# Side-chain changes in a minibinder for a glycosyltransferase 2-like protein

The target was a glycosyltransferase 2-like domain-containing protein from Myxococcota.

Target sequence: MSAILPFADHEDVIGAAVLHLASHLRELGVSFEILAIDEDSGDNSHAVLALLRAQVPELRVTHAPGRGRGFDTGIARAQGRVLWLIEPPAAAQPLAAFLRTYEQIRDEAIDAAIVRGRFVVAHRTRAMSVAAGLRGMGDVYFRRLAKRLGARGLRLDIQLAGGGPAPVPARGLFRRRTSIAARRASAKFI

Starting binder: SELDKMSPEDQYEVPDYVKKTFPSAKAAANVTVTLNGVTVPLTAENYRRIMKIYYERNGLPEGDFD

Predicted complex (target, then binder):
């Protein structure tokens, strides 16, 4: 089992993410590795990971050639038969869907499952068959992977969370969308 | 069909994802979509119905979705 964990400037969540992944993987009772893949971090993420090595001997740290190359790099280096593609913010949250999803891939009932906004679980050889040169982060990567897996005729389950993108406000009252920075400033005072 | 079991809101999200990800019924043939406990296999019939919903909702002319 290989967890592939690209990170970029995630010093605030990377420790919890690794410990949480390790907890879930230990419950499986199988051999595992956690591949933490640096996407050009400039913060203390690497120092946090170095402190975890004693607690998580299965943790390995490497570098991607650039941002958006972490999943691609991890898939090429993974040694586990089943892959878990996940980013630090998602790994720090509850992962209740993982076990059932892992069992489907382990038992070869499906080739891959995409839990949108959260993670992917896939058979390594199927993921490797389409992953070369595929770039992206988060859901952009997951959807691009799904497209390639579908084009190969592989068995794929897409698990969507409820709620699509909010409709664009129809008129006047909402015409002036604030920038993301201005929206964050507003949210700070709520 | 399995698609008819989804709520109207859920039927909104599924077409957007399928349209962006699977350009033909053949590319979706072994795919299932699960939302709120409802699982929809992307058979040729279901793919066509999903694309019909997408095109009608966006005011687009219907096409061949195979």
């Amino acid at each position: 089992m290989s967890a592939i964990l690209p990170f970029a400037d995630h010093e605030d969540v990377i420790g919890a993410a690794v410990l949480h992944l390790a907890s879930h993987l230990r419950e499986l009772g199988v051999s595992f590795e956690i591949l933490a893949i640096d996407e050009d971090s400039g913060d203390n993420s690497h120092a946090v990971l170095a402190l975890l090595r004693a607690q998580v001997p299965e943790l390995r740290v490497t570098h991607a050639p650039g941002r958006g190359r972490g999943f691609d790099t991890g898939i090429a280096r993974a040694q586990g038969r089943v892959l878990w593609l996940i980013e630090p913010p998602a790994a720090a949250q509850p992962l209740a869907a993982f076990l059932r999803t892992y069992e489907q891939i382990r038992d070869e009932a499906i080739d891959a499952a995409i839990v949108r906004g959260r993670f992917v679980v896939a058979h390594r050889t199927r993921a490797m068959s389409v992953a070369a040169g595929l770039r992206g982060m988060g859901d952009v990567y997951f959807r691009r992977l799904a497209k390639r897996l579908g084009a190969r005729g592989l068995r794929l389950d897409i698990q969507l969370a409820g709620g699509g993108p909010a409709p664009v406000p129809a008129r006047g009252l909402f015409r002036r969308r604030t920038s993301i920075a201005a929206r964050r400033a507003s949210a700070k005072f709520i | 069909s399995e698609l008819d079991k989804m709520s109207p809101e859920d039927q909104y999200e599924v077409p957007d994802y399928v349209k962006k990800t699977f350009p033909s019924a053949k590319a979706a043939a072994n795919v299932t979509v699960t939302l709120n406990g409802v699982t929809v296999p992307l058979t040729a019939e279901n793919y066509r119905r999903i694309m019909k919903i997408y095109y009608e909702r966006n005011g687009l002319p219907e096409g061949d979705f195979d």

Every structure and binding outcome described here was computed, and none was measured.

## 1. Tyr17Thr/Lys20Glu

In the binder's first helix, Tyr17 lay against target Arg116, Arg143, Ile158 and Leu160, while Lys20 made a backbone hydrogen bond with Arg143. Benchmarked against the starting design, Tyr17Thr/Lys20Glu ranked about equally for predicted binding. Thr17 kept only Arg116 and Leu160 as partners, and Glu20 grazed the arginines. A new hydrogen bond from Thr17 to Arg116 may have offset the lost packing.

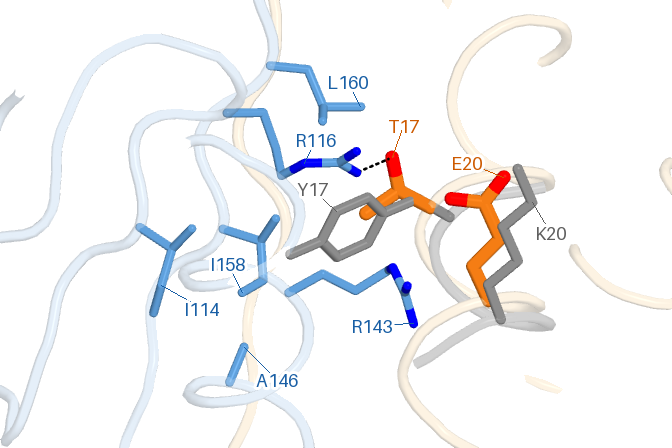
Tyr17Thr/Lys20Glu near Arg116, Arg143, Ile158 and Leu160, with old side chains gray, new ones orange and target residues blue. Dashes in these pictures mark polar contacts in a single prediction; some don't hold up in repeat predictions, and the text doesn't count them.

## 2. Ala27Val/Val33Ile

Binder Ala27, in the second helix, brushed target Gly150 and Ala151; Val33, in the first strand, packed against Ile158 and Leu160. The Ala27Val/Val33Ile variant's predicted binding fell far below the running best. It could not be placed reliably on the target, so no contacts explained why such modest enlargements fared so poorly together.

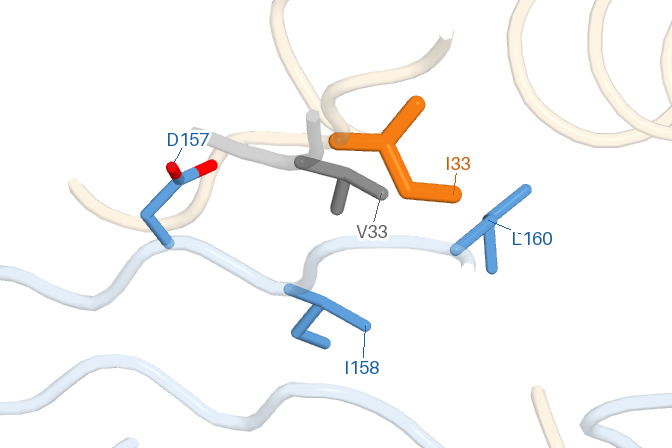
Val33Ile beside target Asp157, Ile158 and Leu160.

## 3. Tyr17Phe/Val33Phe

Binder Tyr17 and Val33 both touched target Ile158 and Leu160. Modeling suggested that, upon Tyr17Phe/Val33Phe, the binder roughly retained its affinity. In a shifted pose, Phe17 kept Arg116, Arg143 and Ile158 as partners, and Phe33 kept both of valine's. The hydrophobic patch apparently had room for a ring at position 33.

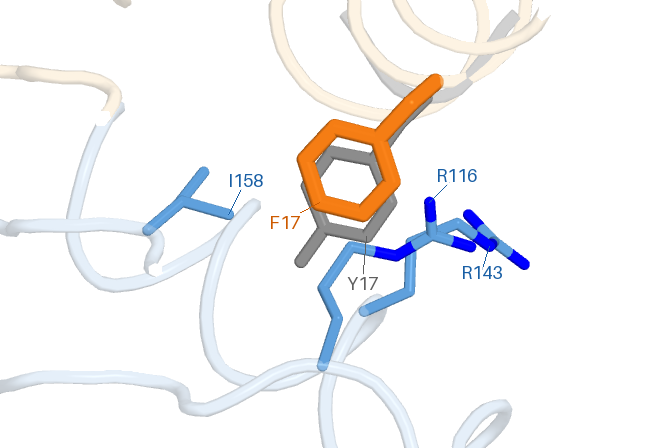
Tyr17Phe with target Arg116, Arg143 and Ile158, the old binder superposed on the new pose.

## 4. Ala27Val/Thr32Lys

Binder Ala27 lightly touched target Gly150 and Ala151. Thr32 paired through its backbone with target Leu156 and Ile158 and hydrogen-bonded to Asp157. Checked in silico, Ala27Val/Thr32Lys looked like a wash. Val27 settled against Gly150 and Ala151, while Lys32 preserved the backbone pairing. Both Lys32 and binder Thr34 lacked hydrogen bonds to Asp157, suggesting that these mattered less than the pairing itself.

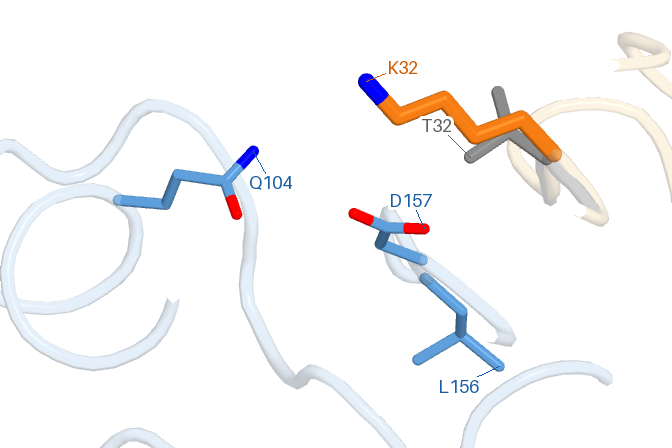
Thr32Lys near target Gln104, Leu156 and Asp157.

## 5. Glu13Tyr/Val31Met

Glu13, in the binder's first helix, formed a salt bridge with target Arg116 and touched Gly164; strand residue Val31 rested on Leu156. The sequence containing Glu13Tyr/Val31Met was predicted to bind much more loosely. Tyr13 touched Gly163 and hydrogen-bonded to the Gly164 backbone but could not replace the charge. Met31 reached Gly150 as well as Leu156, and binder Phe22 lost both. The missing salt bridge, crowding of Phe22, or both were plausible causes.

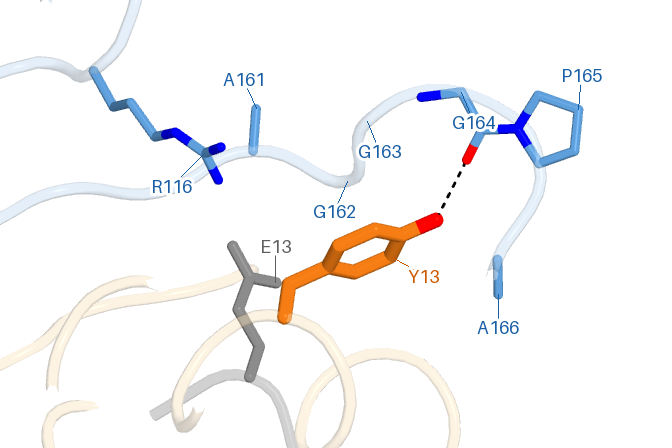
Glu13Tyr with target Arg116 and the stretch from Ala161 to Ala166.

## 6. Tyr17Leu/Val33His

Binder Tyr17 spanned the target's Arg116, Arg143, Ile158 and Leu160, sharing the last two with Val33. Against the running best, Tyr17Leu/Val33His ranked far lower for predicted binding. No dependable pose emerged. Polar histidine may have suited the greasy patch poorly, although Leu17 could also have contributed.

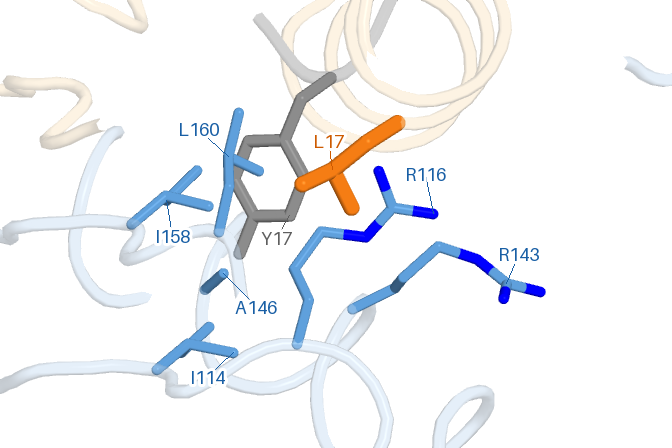
Tyr17Leu among target Arg116, Arg143, Ile158 and Leu160.

## 7. Phe22Tyr/Ala27Ser

Binder loop residue Phe22 nestled against target Gly150, Leu156 and Ile158, while Ala27 skimmed Gly150 and Ala151. The Phe22Tyr/Ala27Ser variant underperformed the running best in predicted binding. Ser27 remained peripheral, but Tyr22 gave up phenylalanine's contacts to touch Ala146 and hydrogen-bond to its backbone. Accommodating the hydroxyl probably cost more nonpolar packing than the bond repaid.

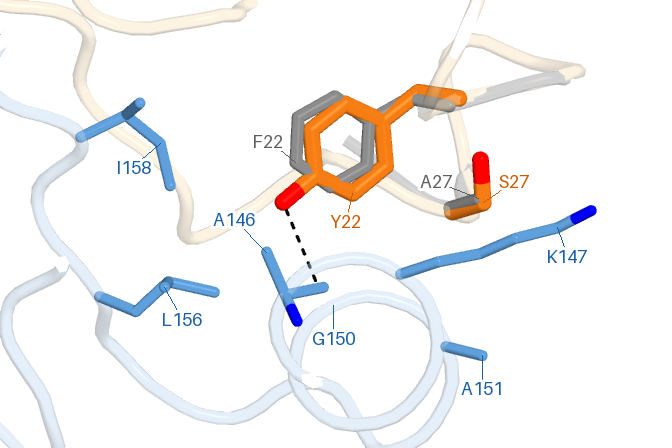
Phe22Tyr/Ala27Ser near target Ala146, Gly150, Ala151, Leu156 and Ile158, with the binders overlaid.

## 8. Thr34Asn/Asn36Gly

Binder Thr34 hydrogen-bonded to target Asp157 and paired with the backbone of Ile158 and Leu160. In the following loop, Asn36 just reached Leu160 and Gly162. Modeling indicated that Thr34Asn/Asn36Gly left affinity about the same. Asn34 kept the pairing and leaned on Gln159, while Gly36 made no lasting contact. The hydrogen bonds to Asp157 disappeared, again appearing dispensable.

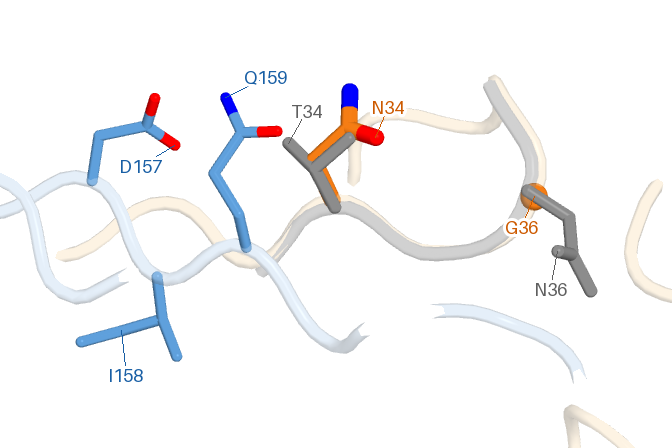
Thr34Asn/Asn36Gly near target Asp157, Ile158 and Gln159, with the binders overlaid.

## 9. Lys20Ser/Val31Tyr

Binder Lys20 made a backbone hydrogen bond with target Arg143, and Val31 sat on Leu156. In silico, Lys20Ser/Val31Tyr looked like a downgrade. Tyr31 spread across Gly150, Leu156 and Ile158, but Ser20 came away from the target, binder Tyr17 lost Arg143, and Thr21 lost Arg143 and Ala146. The bulky ring may have levered the first helix away, though its effect was not isolated.

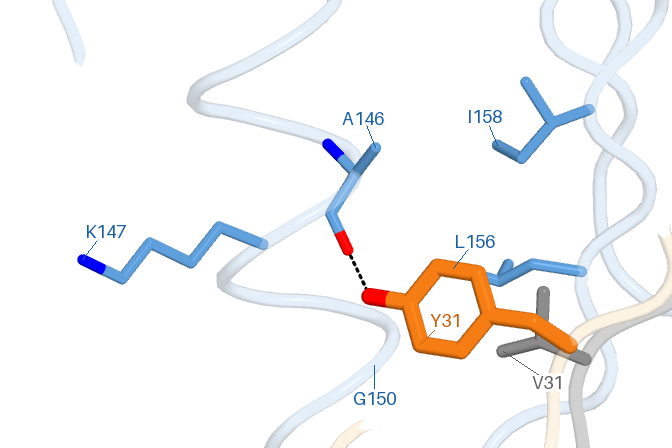
Val31Tyr among target Ala146, Lys147, Gly150, Leu156 and Ile158.

## 10. Phe22Trp/Asn30Leu

Binder Phe22 packed against target Gly150, Leu156 and Ile158. Loop residue Asn30 touched Arg155 and hydrogen-bonded to the backbones of Gly153 and Leu156. With Phe22Trp/Asn30Leu, the sequence was expected to bind far more loosely, and its position on the target was uncertain. Tryptophan may have been too large, and leucine could offer no side-chain hydrogen bond; either might have been responsible.

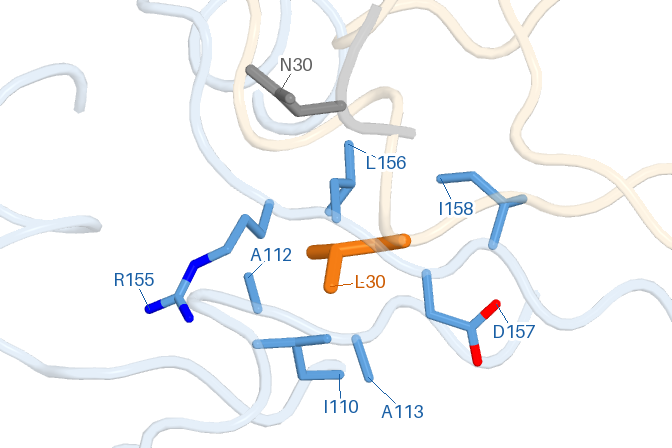
Asn30Leu near target Arg155, Leu156, Asp157 and Ile158, the variant superposed on the earlier pose.

## 11. Asn36Asp/Glu56Lys

Binder Asn36 grazed target Leu160 and Gly162, while Glu56, in the third helix, had no persistent contact. Benchmarked against the running best, Asn36Asp/Glu56Lys ranked higher for predicted binding and was carried forward. Asp36 remained marginal, now also near Pro167, and Lys56 stayed off the interface. The pose shifted, bringing binder Val14 against target Phe174 and Val40 against Leu173. That added hydrophobic packing may have helped, but the changed residues' own contacts did not explain the gain.

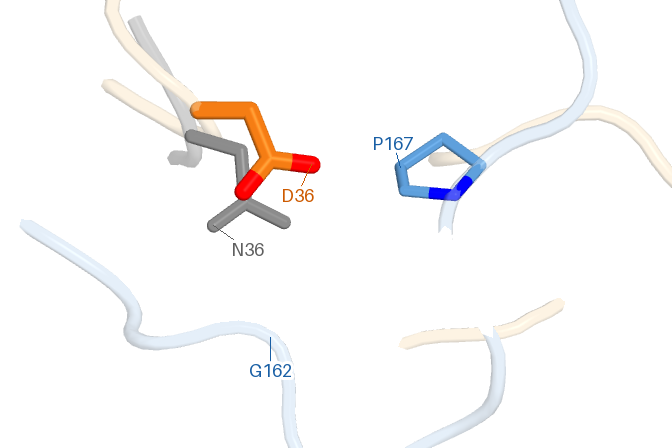
Asn36Asp near target Gly162 and Pro167, with the binders overlaid.

## 12. Tyr17Glu/Asp36Ile

In the new running best, binder Tyr17 touched target Arg116, Arg143 and Ile158, and Asp36 lay loosely by Leu160, Gly162 and Pro167. The Tyr17Glu/Asp36Ile variant's predicted binding fell short of that design. Glu17 formed salt bridges with both arginines, but binder Glu13 lost its own to Arg116, and Ile36 only brushed Leu160. The glutamates may have competed, or removing Asp36 may have undone the earlier gain.

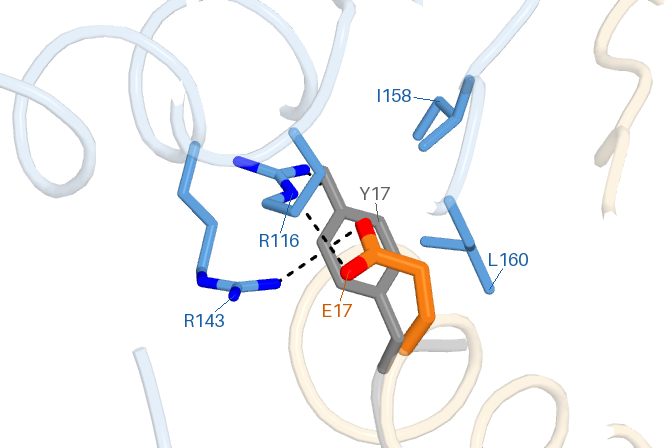
Tyr17Glu with target Arg116, Arg143, Ile158 and Leu160, the binders overlaid.

## 13. Lys20Met/Ile50Met

Binder Lys20 made a backbone hydrogen bond with target Arg143 and lay against it despite their like charges; Ile50, in the third helix, touched Leu173. Modeling suggested that, upon Lys20Met/Ile50Met, the binder lost affinity. Met20 kept the Arg143 contacts without the repulsion, but Met50 disengaged, and binder Val14 and Val40 left the Leu173–Phe174 patch. Losing that packing seemed to outweigh any electrostatic relief.

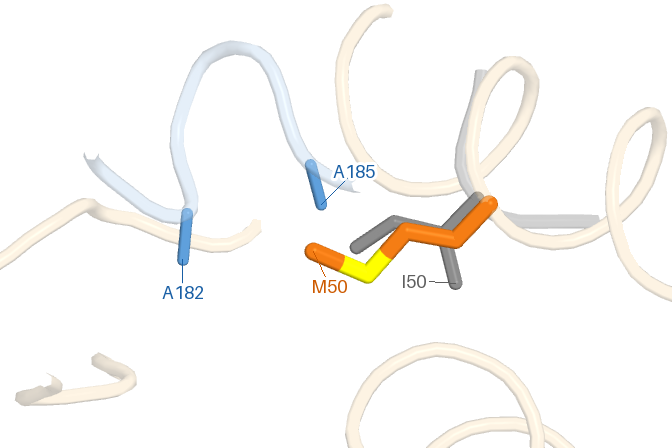
Ile50Met near target Ala182 and Ala185, with the binders overlaid.

## 14. Glu2Lys/Arg49Glu

Near the binder's N-terminus, Glu2 brushed target Ala170, while third-helix Arg49 rested on Leu173. Checked computationally, Glu2Lys/Arg49Glu looked like a step down. Neither new residue held a contact, and binder Val14 and Val40 again left the Leu173–Phe174 patch. Arginine's long aliphatic stem may have supported packing that the shorter glutamate could not.

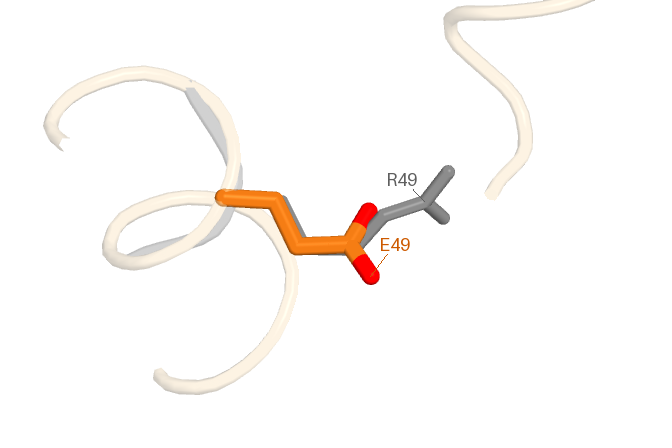
Arg49Glu with the binders overlaid and no target residue close enough to draw.

## 15. Glu2Thr/Tyr17Phe

Binder Glu2 lay at the edge of target Ala170, and Tyr17 against Arg116, Arg143 and Ile158. The sequence containing Glu2Thr/Tyr17Phe bound more loosely in the prediction. Phe17 kept tyrosine's partners and Thr2 had none, while binder Phe22 slipped off Ile158 and Val40 off Leu173. Those losses may have mattered, but local contacts did not reveal which change caused them.

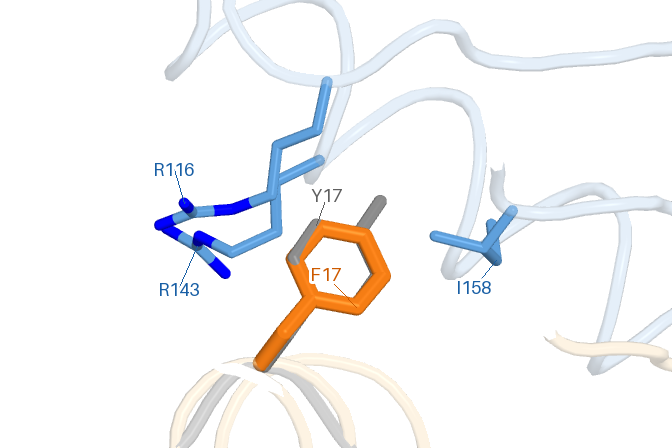
Tyr17Phe beside target Arg116, Arg143 and Ile158, with the binders overlaid.

## 16. Ser7Ile/Val40Leu

Binder loop residue Ser7 had no regular partner, whereas Val40, in the second strand, touched target Leu173 and Phe174. Compared with the running best, Ser7Ile/Val40Leu ranked about equally for predicted binding. Neither new residue engaged the target, and binder Val14, Asn46 and Arg49 also lost contacts with that patch. This weakened the case that Leu173 and Phe174 explained the preceding gain and losses.

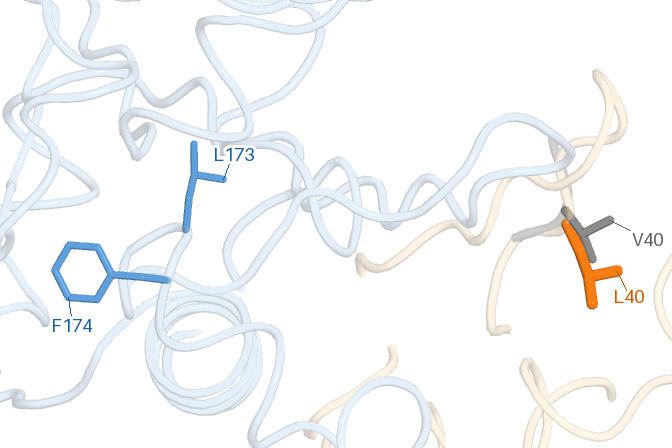
Val40Leu near target Leu173 and Phe174.

## 17. Pro15Ala/Val33Ile

Pro15, in the binder's first helix, made no sustained contact, and Val33 packed against target Leu160 and Phe174. The Pro15Ala/Val33Ile variant outperformed the running best in predicted binding and replaced it. Ala15 stayed off the target, and Ile33 touched only Leu160. As the pose shifted, binder Tyr17 regained Leu160, Phe22 reached Ala146 and Val31 reached Ile158, while Lys20 escaped the repulsion of Arg143. Alanine may have regularized the helix, or isoleucine improved the packing. Val33Ile had also appeared in the much poorer second candidate, so its effect seemed to depend on context.

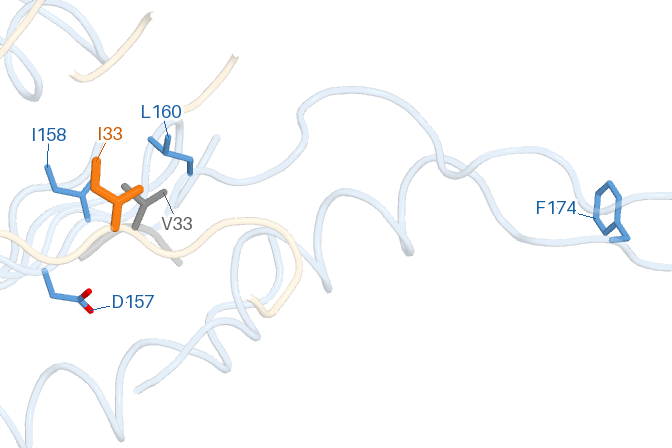
Val33Ile with target Asp157, Ile158, Leu160 and Phe174.

## The resulting design

The best design overall carried Pro15Ala/Val33Ile/Asn36Asp/Glu56Lys. It ranked far above the start for predicted binding, with a confidently modeled interface.

Final binder: SELDKMSPEDQYEVADYVKKTFPSAKAAANVTITLDGVTVPLTAENYRRIMKIYYKRNGLPEGDFD

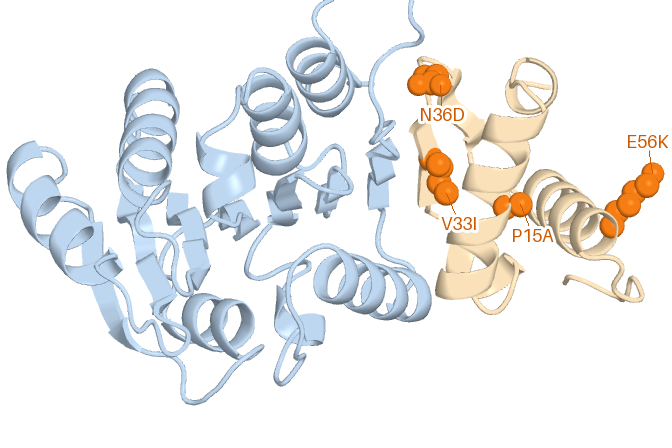
The final complex, with the target pale blue, the binder pale orange and side chains differing from the start as orange spheres.

## What the target wanted

The predictions favored a binder strand, residues 30 to 34, paired with the backbone of target Leu156, Ile158 and Leu160. Side chains at binder positions 32 and 34 could vary while that pairing held. Nonpolar Val31, Ile33 and Leu35 covered the same target residues, and Asn30 supplied a hydrogen bond to the Gly153 backbone.

Alongside this strand, the favored binder had acidic Glu13 facing target Arg116, Tyr17 spanning the arginines and the hydrophobic patch, small Thr21 against the target helix, and Phe22 between that helix and Leu156 and Ile158. Ala15, Asp36 and Lys56 accompanied predicted gains with little or no direct contact, while packing against target Leu173 and Phe174 appeared optional.

The predictions disfavored candidates that removed the charge at binder position 13, enlarged Phe22 or Val31, replaced Asn30 with leucine, or put histidine at 33 or glutamate at 17. Because every change was made in a pair, these cautions applied most firmly to the combinations tested.